# Designing a nanobody against a LysR substrate-binding domain-containing protein

The target is a LysR substrate-binding domain-containing protein from Bacillales.

Target sequence: MKWEEKLSRWLGTQIEVHIEDQAGLDPIAPPKKMKLEKIRISEDQDFMQMYMSEHQFLAIPLRGEEHTSLISSEHGTILRSADIAAQLVYKVHFGF

Starting nanobody, numbered sequentially: QVQLVESGGGLAQAGGSLRLSCAASGRTSSILAMAWFRQPPGKEREFVAAGIFILNETYYADSVKGRFTISRDNAKNTVYLQMNSLKPEDTAVYYCAANFLLFSDSSEYYDYWGQGTQVTVSS

Predicted structure:
Amino acid sequence: MKWEEKLSRWLGTQIEVHIEDQAGLDPIAPPKKMKLEKIRISEDQDFMQMYMSEHQFLAIPLRGEEHTSLISSEHGTILRSADIAAQLVYKVHFGF
Amino acid sequence: QVQLVESGGGLAQAGGSLRLSCAASGRTSSILAMAWFRQPPGKEREFVAAGIFILNETYYADSVKGRFTISRDNAKNTVYLQMNSLKPEDTAVYYCAANFLLFSDSSEYYDYWGQGTQVTVSS
């Protein structure tokens, strides 16, 4: 299933973006809340672009299943993306 | 986590050119967007241009389209703003800003800022 299809249920909802160090111990920047309007995959397939408007979007790195995963629980859904080169982990929270 | 230093400001005559530089250091591999904002005398900070170079995308405020060009050096740590056909209304303090993951034309969403460089354009 394509990423756009997996996440389409969250269009029009609030999401929250967290940036953490590779160990998951420290936040690198304050969490940011935004309303998700559209999702596109970049032409090179390396990024998921999550738009809040035509002039505002997130670019989340995509990697194979060992580095990019979707984690669901009764408390919500998290898209986790590890950026090994930057030594960061990106988490996008849905349905909180 | 990221430090930004602007340079290249100064005095120009109308119709002239200047090139601003923004050198980034620290955790630079995580930067998605590098942007220029400016603050004219007595006015609020406004968007000028941004580069999302990993996506090969650039954005410009309408007031500078066709006159200003944003680019990046081969080492990917310095961003430039080439300002051509300068006008007196381009007079402002120019700020470099950077953000992980997020592009925006709104200054409130940028976490990292330089200290600014003055550009003055005389008539």

All structures and outcomes here are computed predictions, not laboratory measurements.

## Trial 1: Arg27→Ala + Phe103→Asn

Does Arg27→Ala + Phe103→Asn improve the starting binder's predicted binding?

Result: No, it is a regression. Binder Ala27 loses arginine's hydrogen bonds to the backbone of target Ala86 and Gln87. Binder Asn103 still touches target Phe57, but their backbone hydrogen bond disappears. Either loss could be responsible.

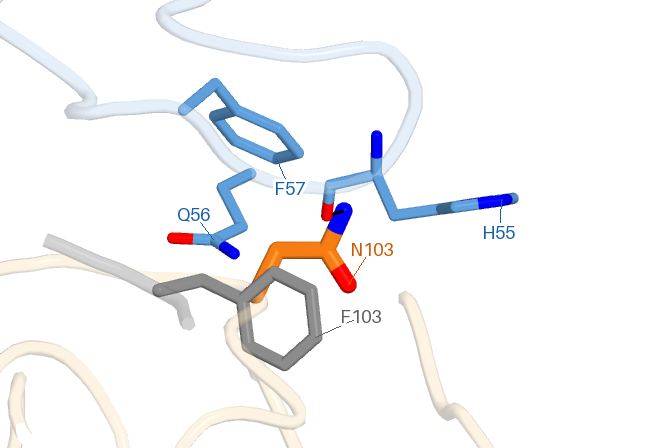
Phe103→Asn (old side chain gray, new orange) beside target His55, Gln56 and Phe57 (blue). The close-ups each come from a single predicted structure, whose polar contacts are dashed; a bond that most other predictions lack is treated as absent in the text.

## Trial 2: Ser30→His + Tyr109→Phe

Which word describes the predicted binding consequence of Ser30→His + Tyr109→Phe?

Result: Decline, and a large one. Beforehand, binder Ser30 grazes target Ala86, Leu88 and Tyr90, and binder Tyr109 rests against target Gln56. The variant cannot be placed reliably, so contacts offer no explanation.

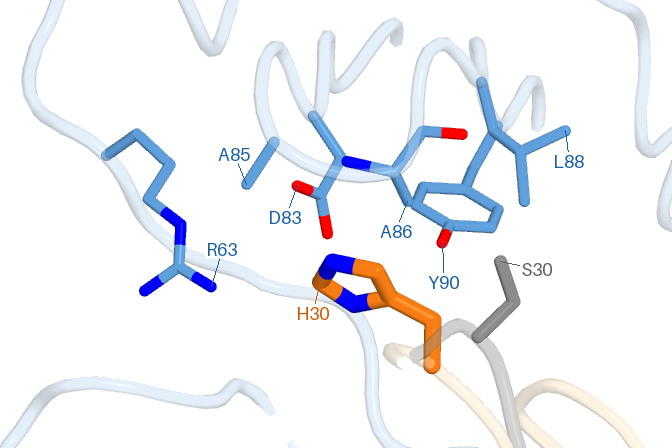
Ser30→His near target Ala86, Leu88 and Tyr90.

## Trial 3: Asp105→Gly + Tyr109→Gly

Is Asp105→Gly + Tyr109→Gly predicted to out-bind the best design so far?

Result: No, it falls far short. The binder loses side chains that meet target His55 and Gln56. Two glycines may also loosen CDR3, though the new pose is too uncertain to interpret.

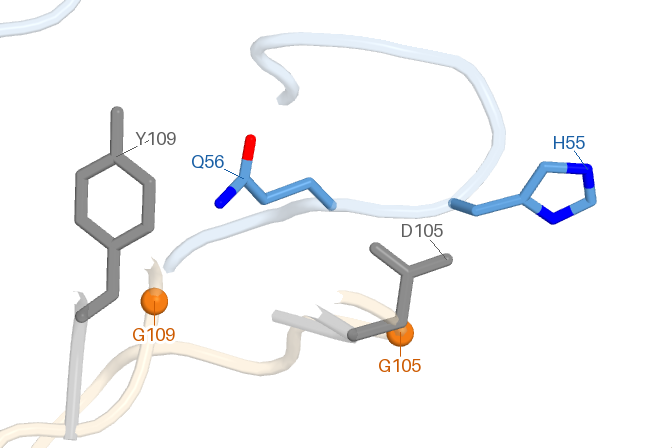
Asp105→Gly + Tyr109→Gly near target His55 and Gln56.

## Trial 4: Tyr59→Trp + Phe103→Tyr

A colleague expects Tyr59→Trp + Phe103→Tyr to weaken binding. Does the prediction agree?

Result: Yes, it does. Binder Trp59 makes fuller contact with target Phe57, and binder Tyr103 keeps phenylalanine's contacts, leaving the decline unexplained.

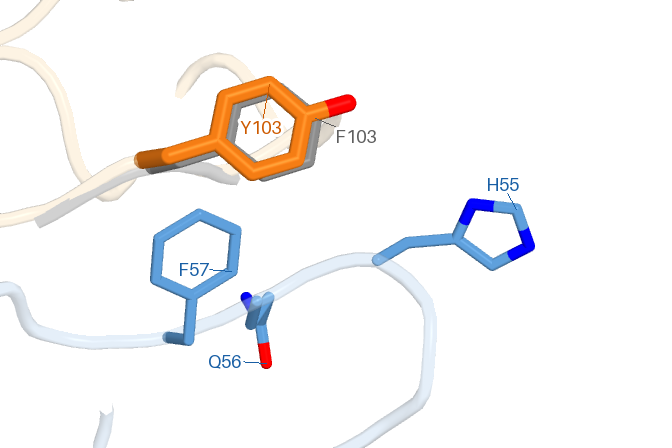
Phe103→Tyr beside target His55, Gln56 and Phe57.

## Trial 5: Leu102→Tyr

What is the predicted effect of Leu102→Tyr on binding?

Result: Negative. The new side chain keeps target Lys32 and Leu58 and trades target Phe57 for Val17 and Met34. This largely nonpolar patch may accommodate leucine better than a bulky ring.

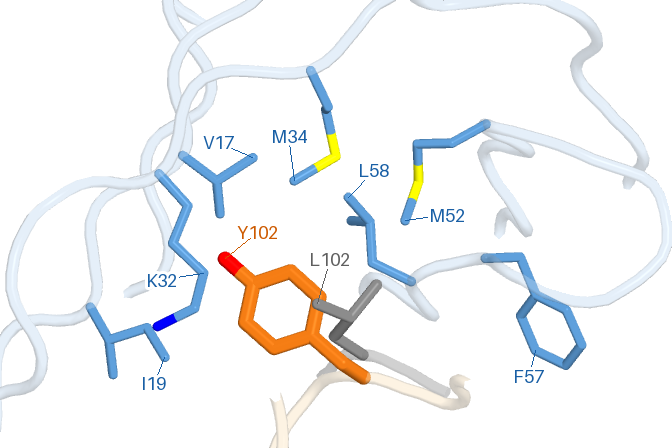
Leu102→Tyr among target Val17, Lys32, Met34 and Leu58.

## Trial 6: Ile31→Thr + Phe100→Tyr

Should Ile31→Thr + Phe100→Tyr leave predicted binding intact, or change it?

Result: Change it, for the better, and both substitutions are carried forward. Binder Thr31 meets target Phe47 and Pro61, where isoleucine has no consistent partner. Binder Tyr100 keeps target Ile19 and Ile28 and adds Leu88. Broader packing may explain the gain, but neither substitution is tested alone.

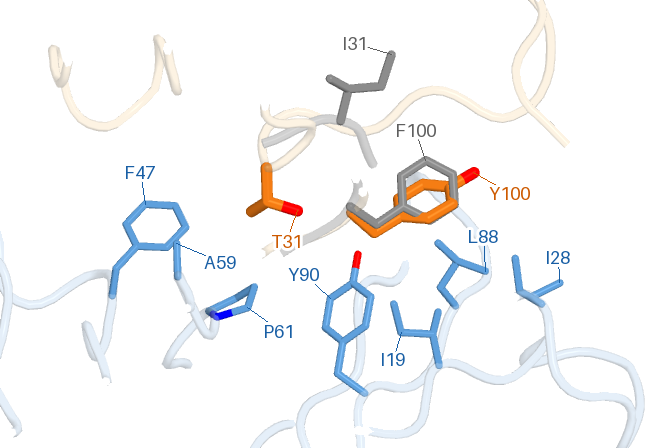
Ile31→Thr + Phe100→Tyr with target Ile19, Ile28, Phe47, Pro61 and Leu88.

## Trial 7: Leu101→Gln

Does Leu101→Gln improve predicted binding over the best design so far?

Result: No, it is a large regression. Glutamine keeps the backbone pairing with target Ala59 and even adds a hydrogen bond there. Burying a polar amide against target Ala59 and Tyr90 probably costs more than that bond repays.

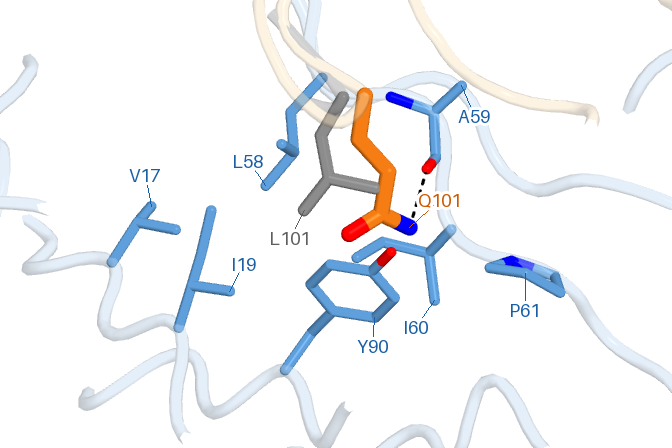
Leu101→Gln near target Ala59, Ile60 and Tyr90.

## Trial 8: Ile52→Val + Leu55→Glu

Which word sums up predicted binding after Ile52→Val + Leu55→Glu?

Result: Decline, a steep one. Binder Val52 still meets target Phe57, but binder Glu55 loses leucine's packing against target Phe47, Gln49 and Phe57. A charge plausibly suits this aromatic surface poorly, though valine may contribute.

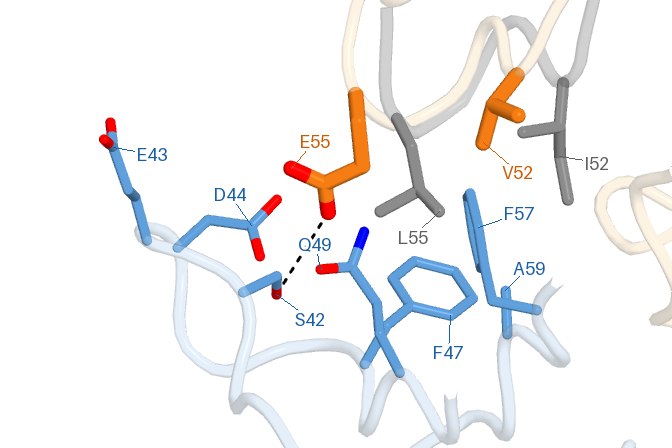
Ile52→Val + Leu55→Glu near target Phe47, Gln49 and Phe57.

## Trial 9: Phe103→Tyr

Can Phe103→Tyr alone be expected to out-bind the best design so far?

Result: No, it falls far short. Tyrosine keeps target Phe57 and adds His55, but binder Tyr59 loses its hydrogen bond to that histidine, and binder Glu57 leaves target Phe57. The added hydroxyl may disturb these neighbors.

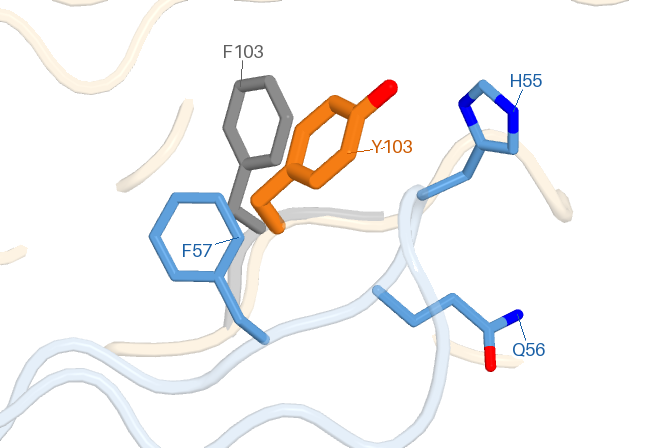
Phe103→Tyr with target His55, Gln56 and Phe57.

## Trial 10: Leu55→Phe + Leu101→Tyr

A colleague thinks Leu55→Phe + Leu101→Tyr binds more poorly. Is that the prediction?

Result: Yes, by a wide margin. Binder Phe55 trades target Gln49 for Ser42 and Ala59, while binder Tyr101 gains packing and a hydrogen bond to target Asp83. These gains do not explain the decline; the rings may be too bulky.

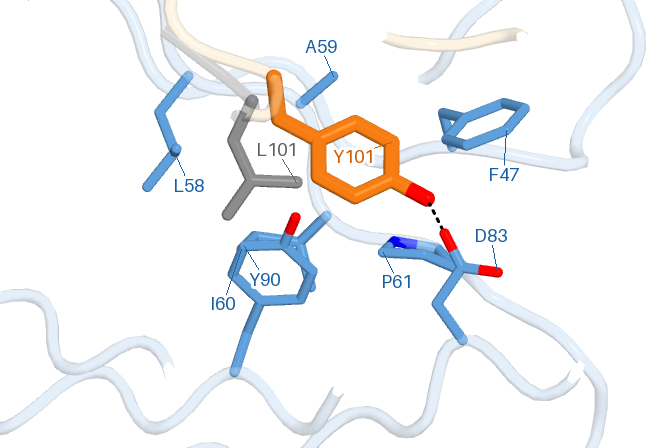
Leu101→Tyr among target Ala59, Pro61, Asp83 and Tyr90.

## Trial 11: Leu102→Phe + Phe103→Tyr

What is the modelled effect of Leu102→Phe + Phe103→Tyr on binding?

Result: Strongly negative. Binder Phe102 reaches beyond target Leu58 to Val17, Lys32, Met34 and Met52, yet binder Glu57 and Tyr59 lose the same contacts as in trial 9. Binder Tyr103 could account for the decline by itself.

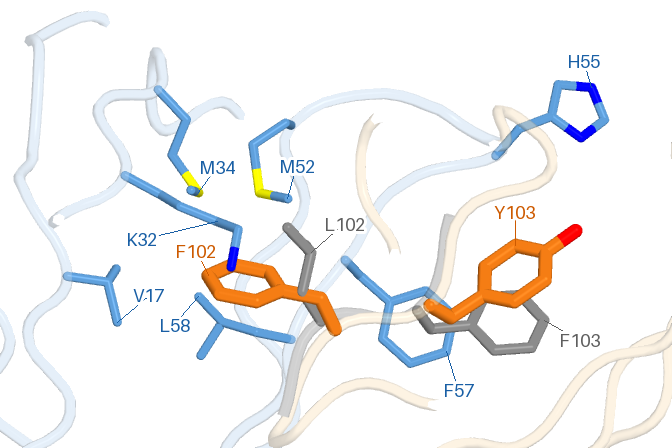
Leu102→Phe + Phe103→Tyr with target Met34, Met52, His55, Phe57 and Leu58.

## Trial 12: Ile54→Val + Tyr100→Glu

Is Ile54→Val + Tyr100→Glu expected to preserve binding, or change it?

Result: Change it, much for the worse. Binder Val54 retains target Phe47, whereas binder Glu100 gives up the ring's packing against target Ile19, Ile28 and Leu88. A carboxylate probably suits that hydrophobic patch badly, although its effect is not isolated.

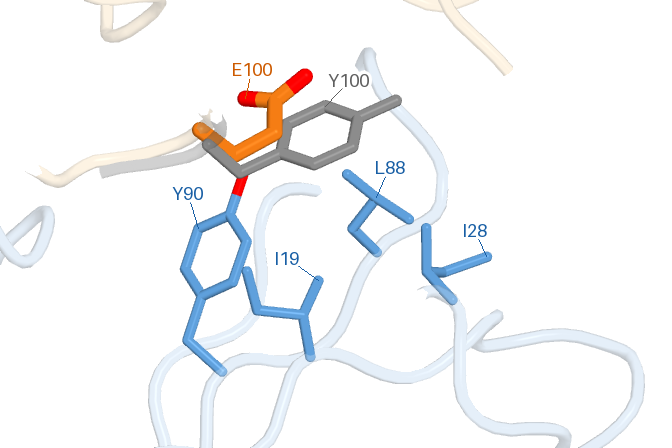
Tyr100→Glu near target Ile19, Ile28, Leu88 and Tyr90.

## Trial 13: Asn99→Thr + Tyr109→Pro

Is Asn99→Thr + Tyr109→Pro an improvement in computed binding?

Result: No, a regression. Both positions only graze the target, before and after. Proline may reshape CDR3, which could explain distant losses such as binder Thr31's contact with target Phe47.

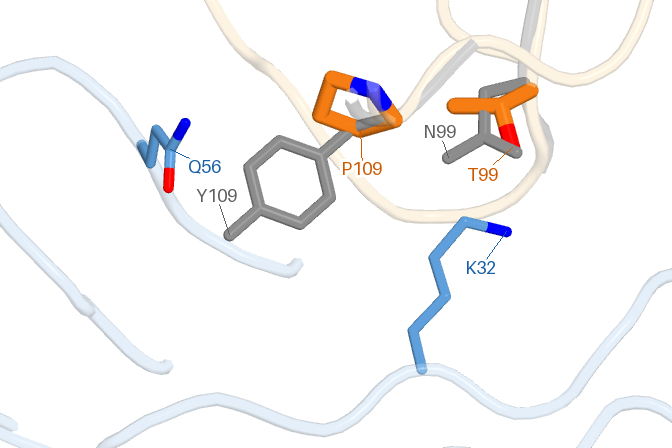
Asn99→Thr + Tyr109→Pro near target Lys32 and Gln56.

## Trial 14: Ser29→Leu + Asn99→Gly

What is the predicted binding consequence of Ser29→Leu + Asn99→Gly?

Result: Improvement, and both substitutions are kept. Neither new residue consistently touches the target, and serine's hydrogen bond to target Asp83 disappears. However, binder Leu101 gains target Ala59 and Pro61, and binder Glu57 hydrogen-bonds to target Gln49, suggesting that the loops settle differently.

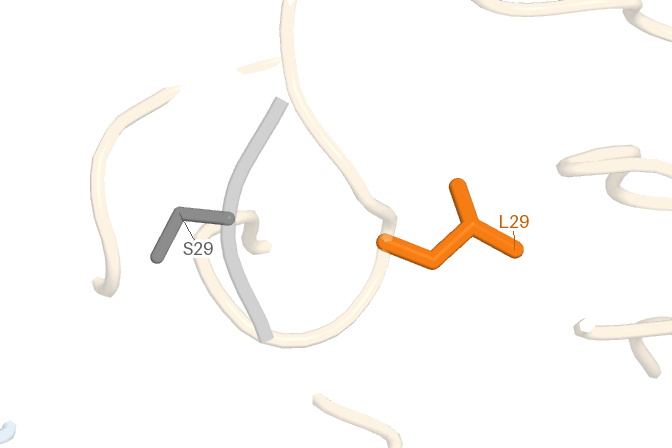
Ser29→Leu, with the old binder overlaid on the new pose and no target residue close enough to draw.

## Trial 15: Ser106→Gly

Can Ser106→Gly beat the best design so far in predicted binding?

Result: No, it ties, and serine stays. Either residue merely brushes target Gln56, so this side chain probably contributes little.

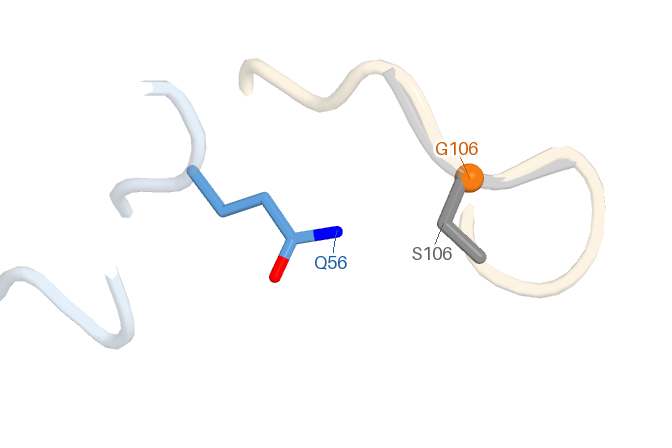
Ser106→Gly near target Gln56.

## Trial 16: Phe103→Met

A colleague suspects that Phe103→Met weakens binding. Does the prediction agree?

Result: No, predicted binding is stronger, and methionine is carried forward. It preserves the packing and backbone hydrogen bond with target Phe57, while binder Asp105 gains a backbone hydrogen bond to target Gln56. A flexible, nonpolar side chain may let CDR3 lie better along this strand.

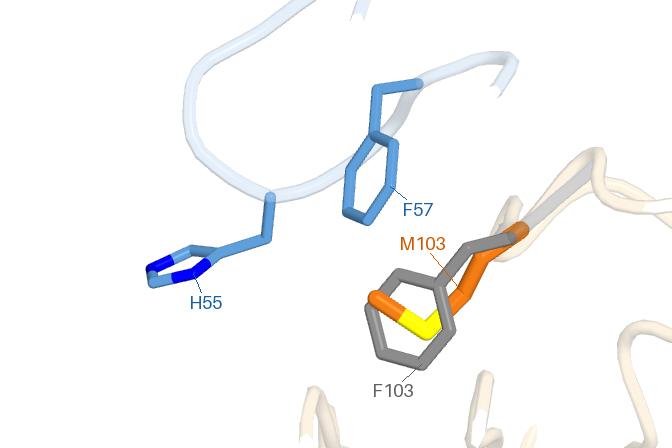
Phe103→Met beside target His55 and Phe57.

## Trial 17: Leu101→Phe + Tyr109→Val

Should Leu101→Phe + Tyr109→Val leave modelled binding intact, or change it?

Result: Change it, sharply for the worse. Binder Phe101 adds target Phe47, Pro61 and Tyr90, perhaps crowding the site. Binder Val109 loses tyrosine's packing against target Lys32 and Met52 and its hydrogen bond to the target Lys33 backbone. Either substitution could be responsible.

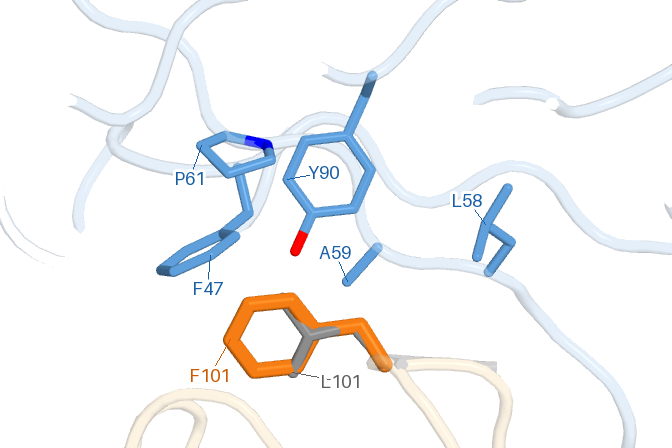
Leu101→Phe among target Phe47, Ala59, Pro61 and Tyr90.

## Trial 18: Ser106→Arg + Tyr112→Pro

Does Ser106→Arg + Tyr112→Pro improve predicted binding?

Result: No, it is a large regression. Binder Arg106 settles against target Gln56, but binder Pro112 loses tyrosine's hydrogen bond to the target Ile28 backbone. Binder Asp105 also loses its backbone bond to target Gln56, suggesting a distorted loop.

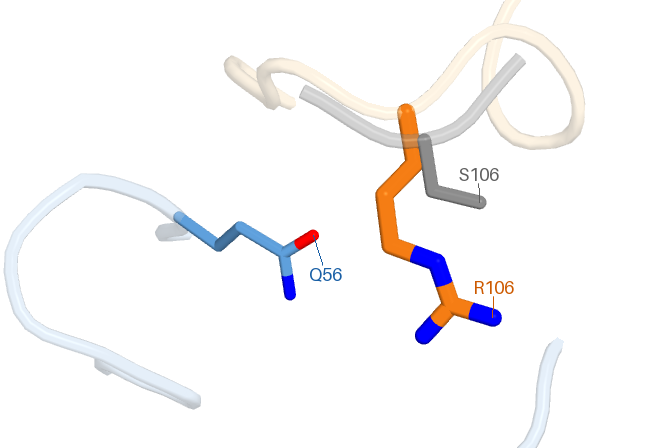
Ser106→Arg beside target Gln56.

## Trial 19: Thr31→Ile + Glu57→Asp

Which word describes the predicted binding consequence of Thr31→Ile + Glu57→Asp?

Result: None to speak of, so neither is kept. Binder Ile31 and Asp57 retain contact with target Ala86 and Phe57, respectively. Threonine therefore seems dispensable in this background.

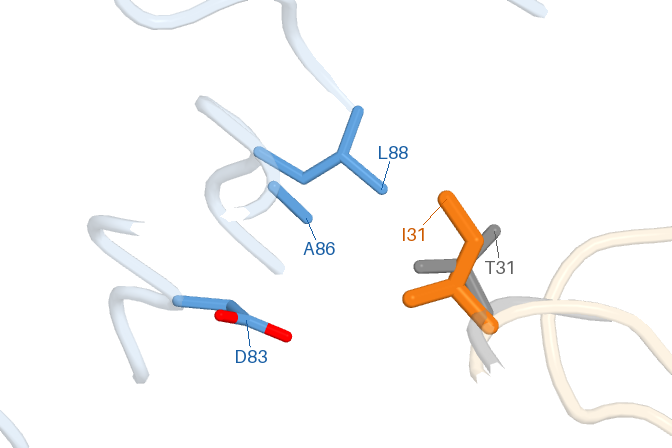
Thr31→Ile near target Asp83, Ala86 and Leu88.

## The best design overall

The design from trial 16 carries Ser29→Leu + Ile31→Thr + Asn99→Gly + Phe100→Tyr + Phe103→Met. It is predicted to bind far better than the start, with a confidently modelled interface.

Final sequence: QVQLVESGGGLAQAGGSLRLSCAASGRTLSTLAMAWFRQPPGKEREFVAAGIFILNETYYADSVKGRFTISRDNAKNTVYLQMNSLKPEDTAVYYCAAGYLLMSDSSEYYDYWGQGTQVTVSS

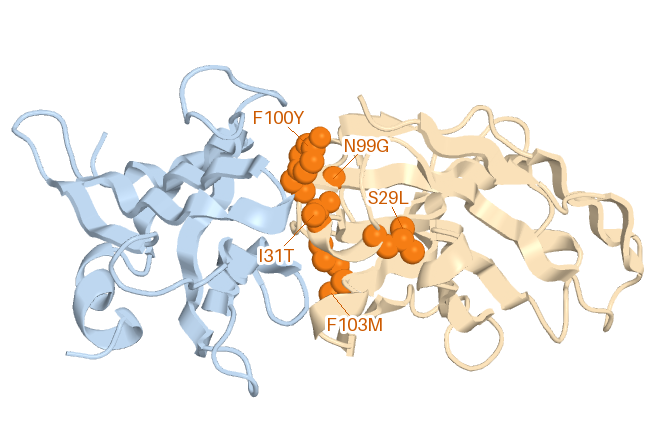
The final complex, target pale blue and binder pale orange, with substituted side chains as orange spheres.

## What this target wants from a binder

The predictions favor a CDR3 whose residues 101 and 103 pair, backbone to backbone, with target Ala59 and Phe57. Nonpolar, nonaromatic side chains fare best here: binder Leu101, Leu102 and Met103. On either side, they favor binder Tyr100 against target Ile19, Ile28 and Leu88, and hydrophobic binder Ile52, Ile54 and Leu55 over target Phe47 and Phe57.

In the favored design, binder Arg27, Tyr109 and Tyr112 hydrogen-bond to the target backbone, and binder Asp111 forms a salt bridge with target Lys32. Binder Leu29 and Gly99 help as a pair, apparently indirectly.

The predictions disfavor binder Gln101, Tyr102 and Tyr103. Paired substitutions also caution against rings at binder position 101, glutamate at 55 or 100, and replacing the tyrosines at 109 or 112. Extra contacts alone are a poor guide to predicted binding.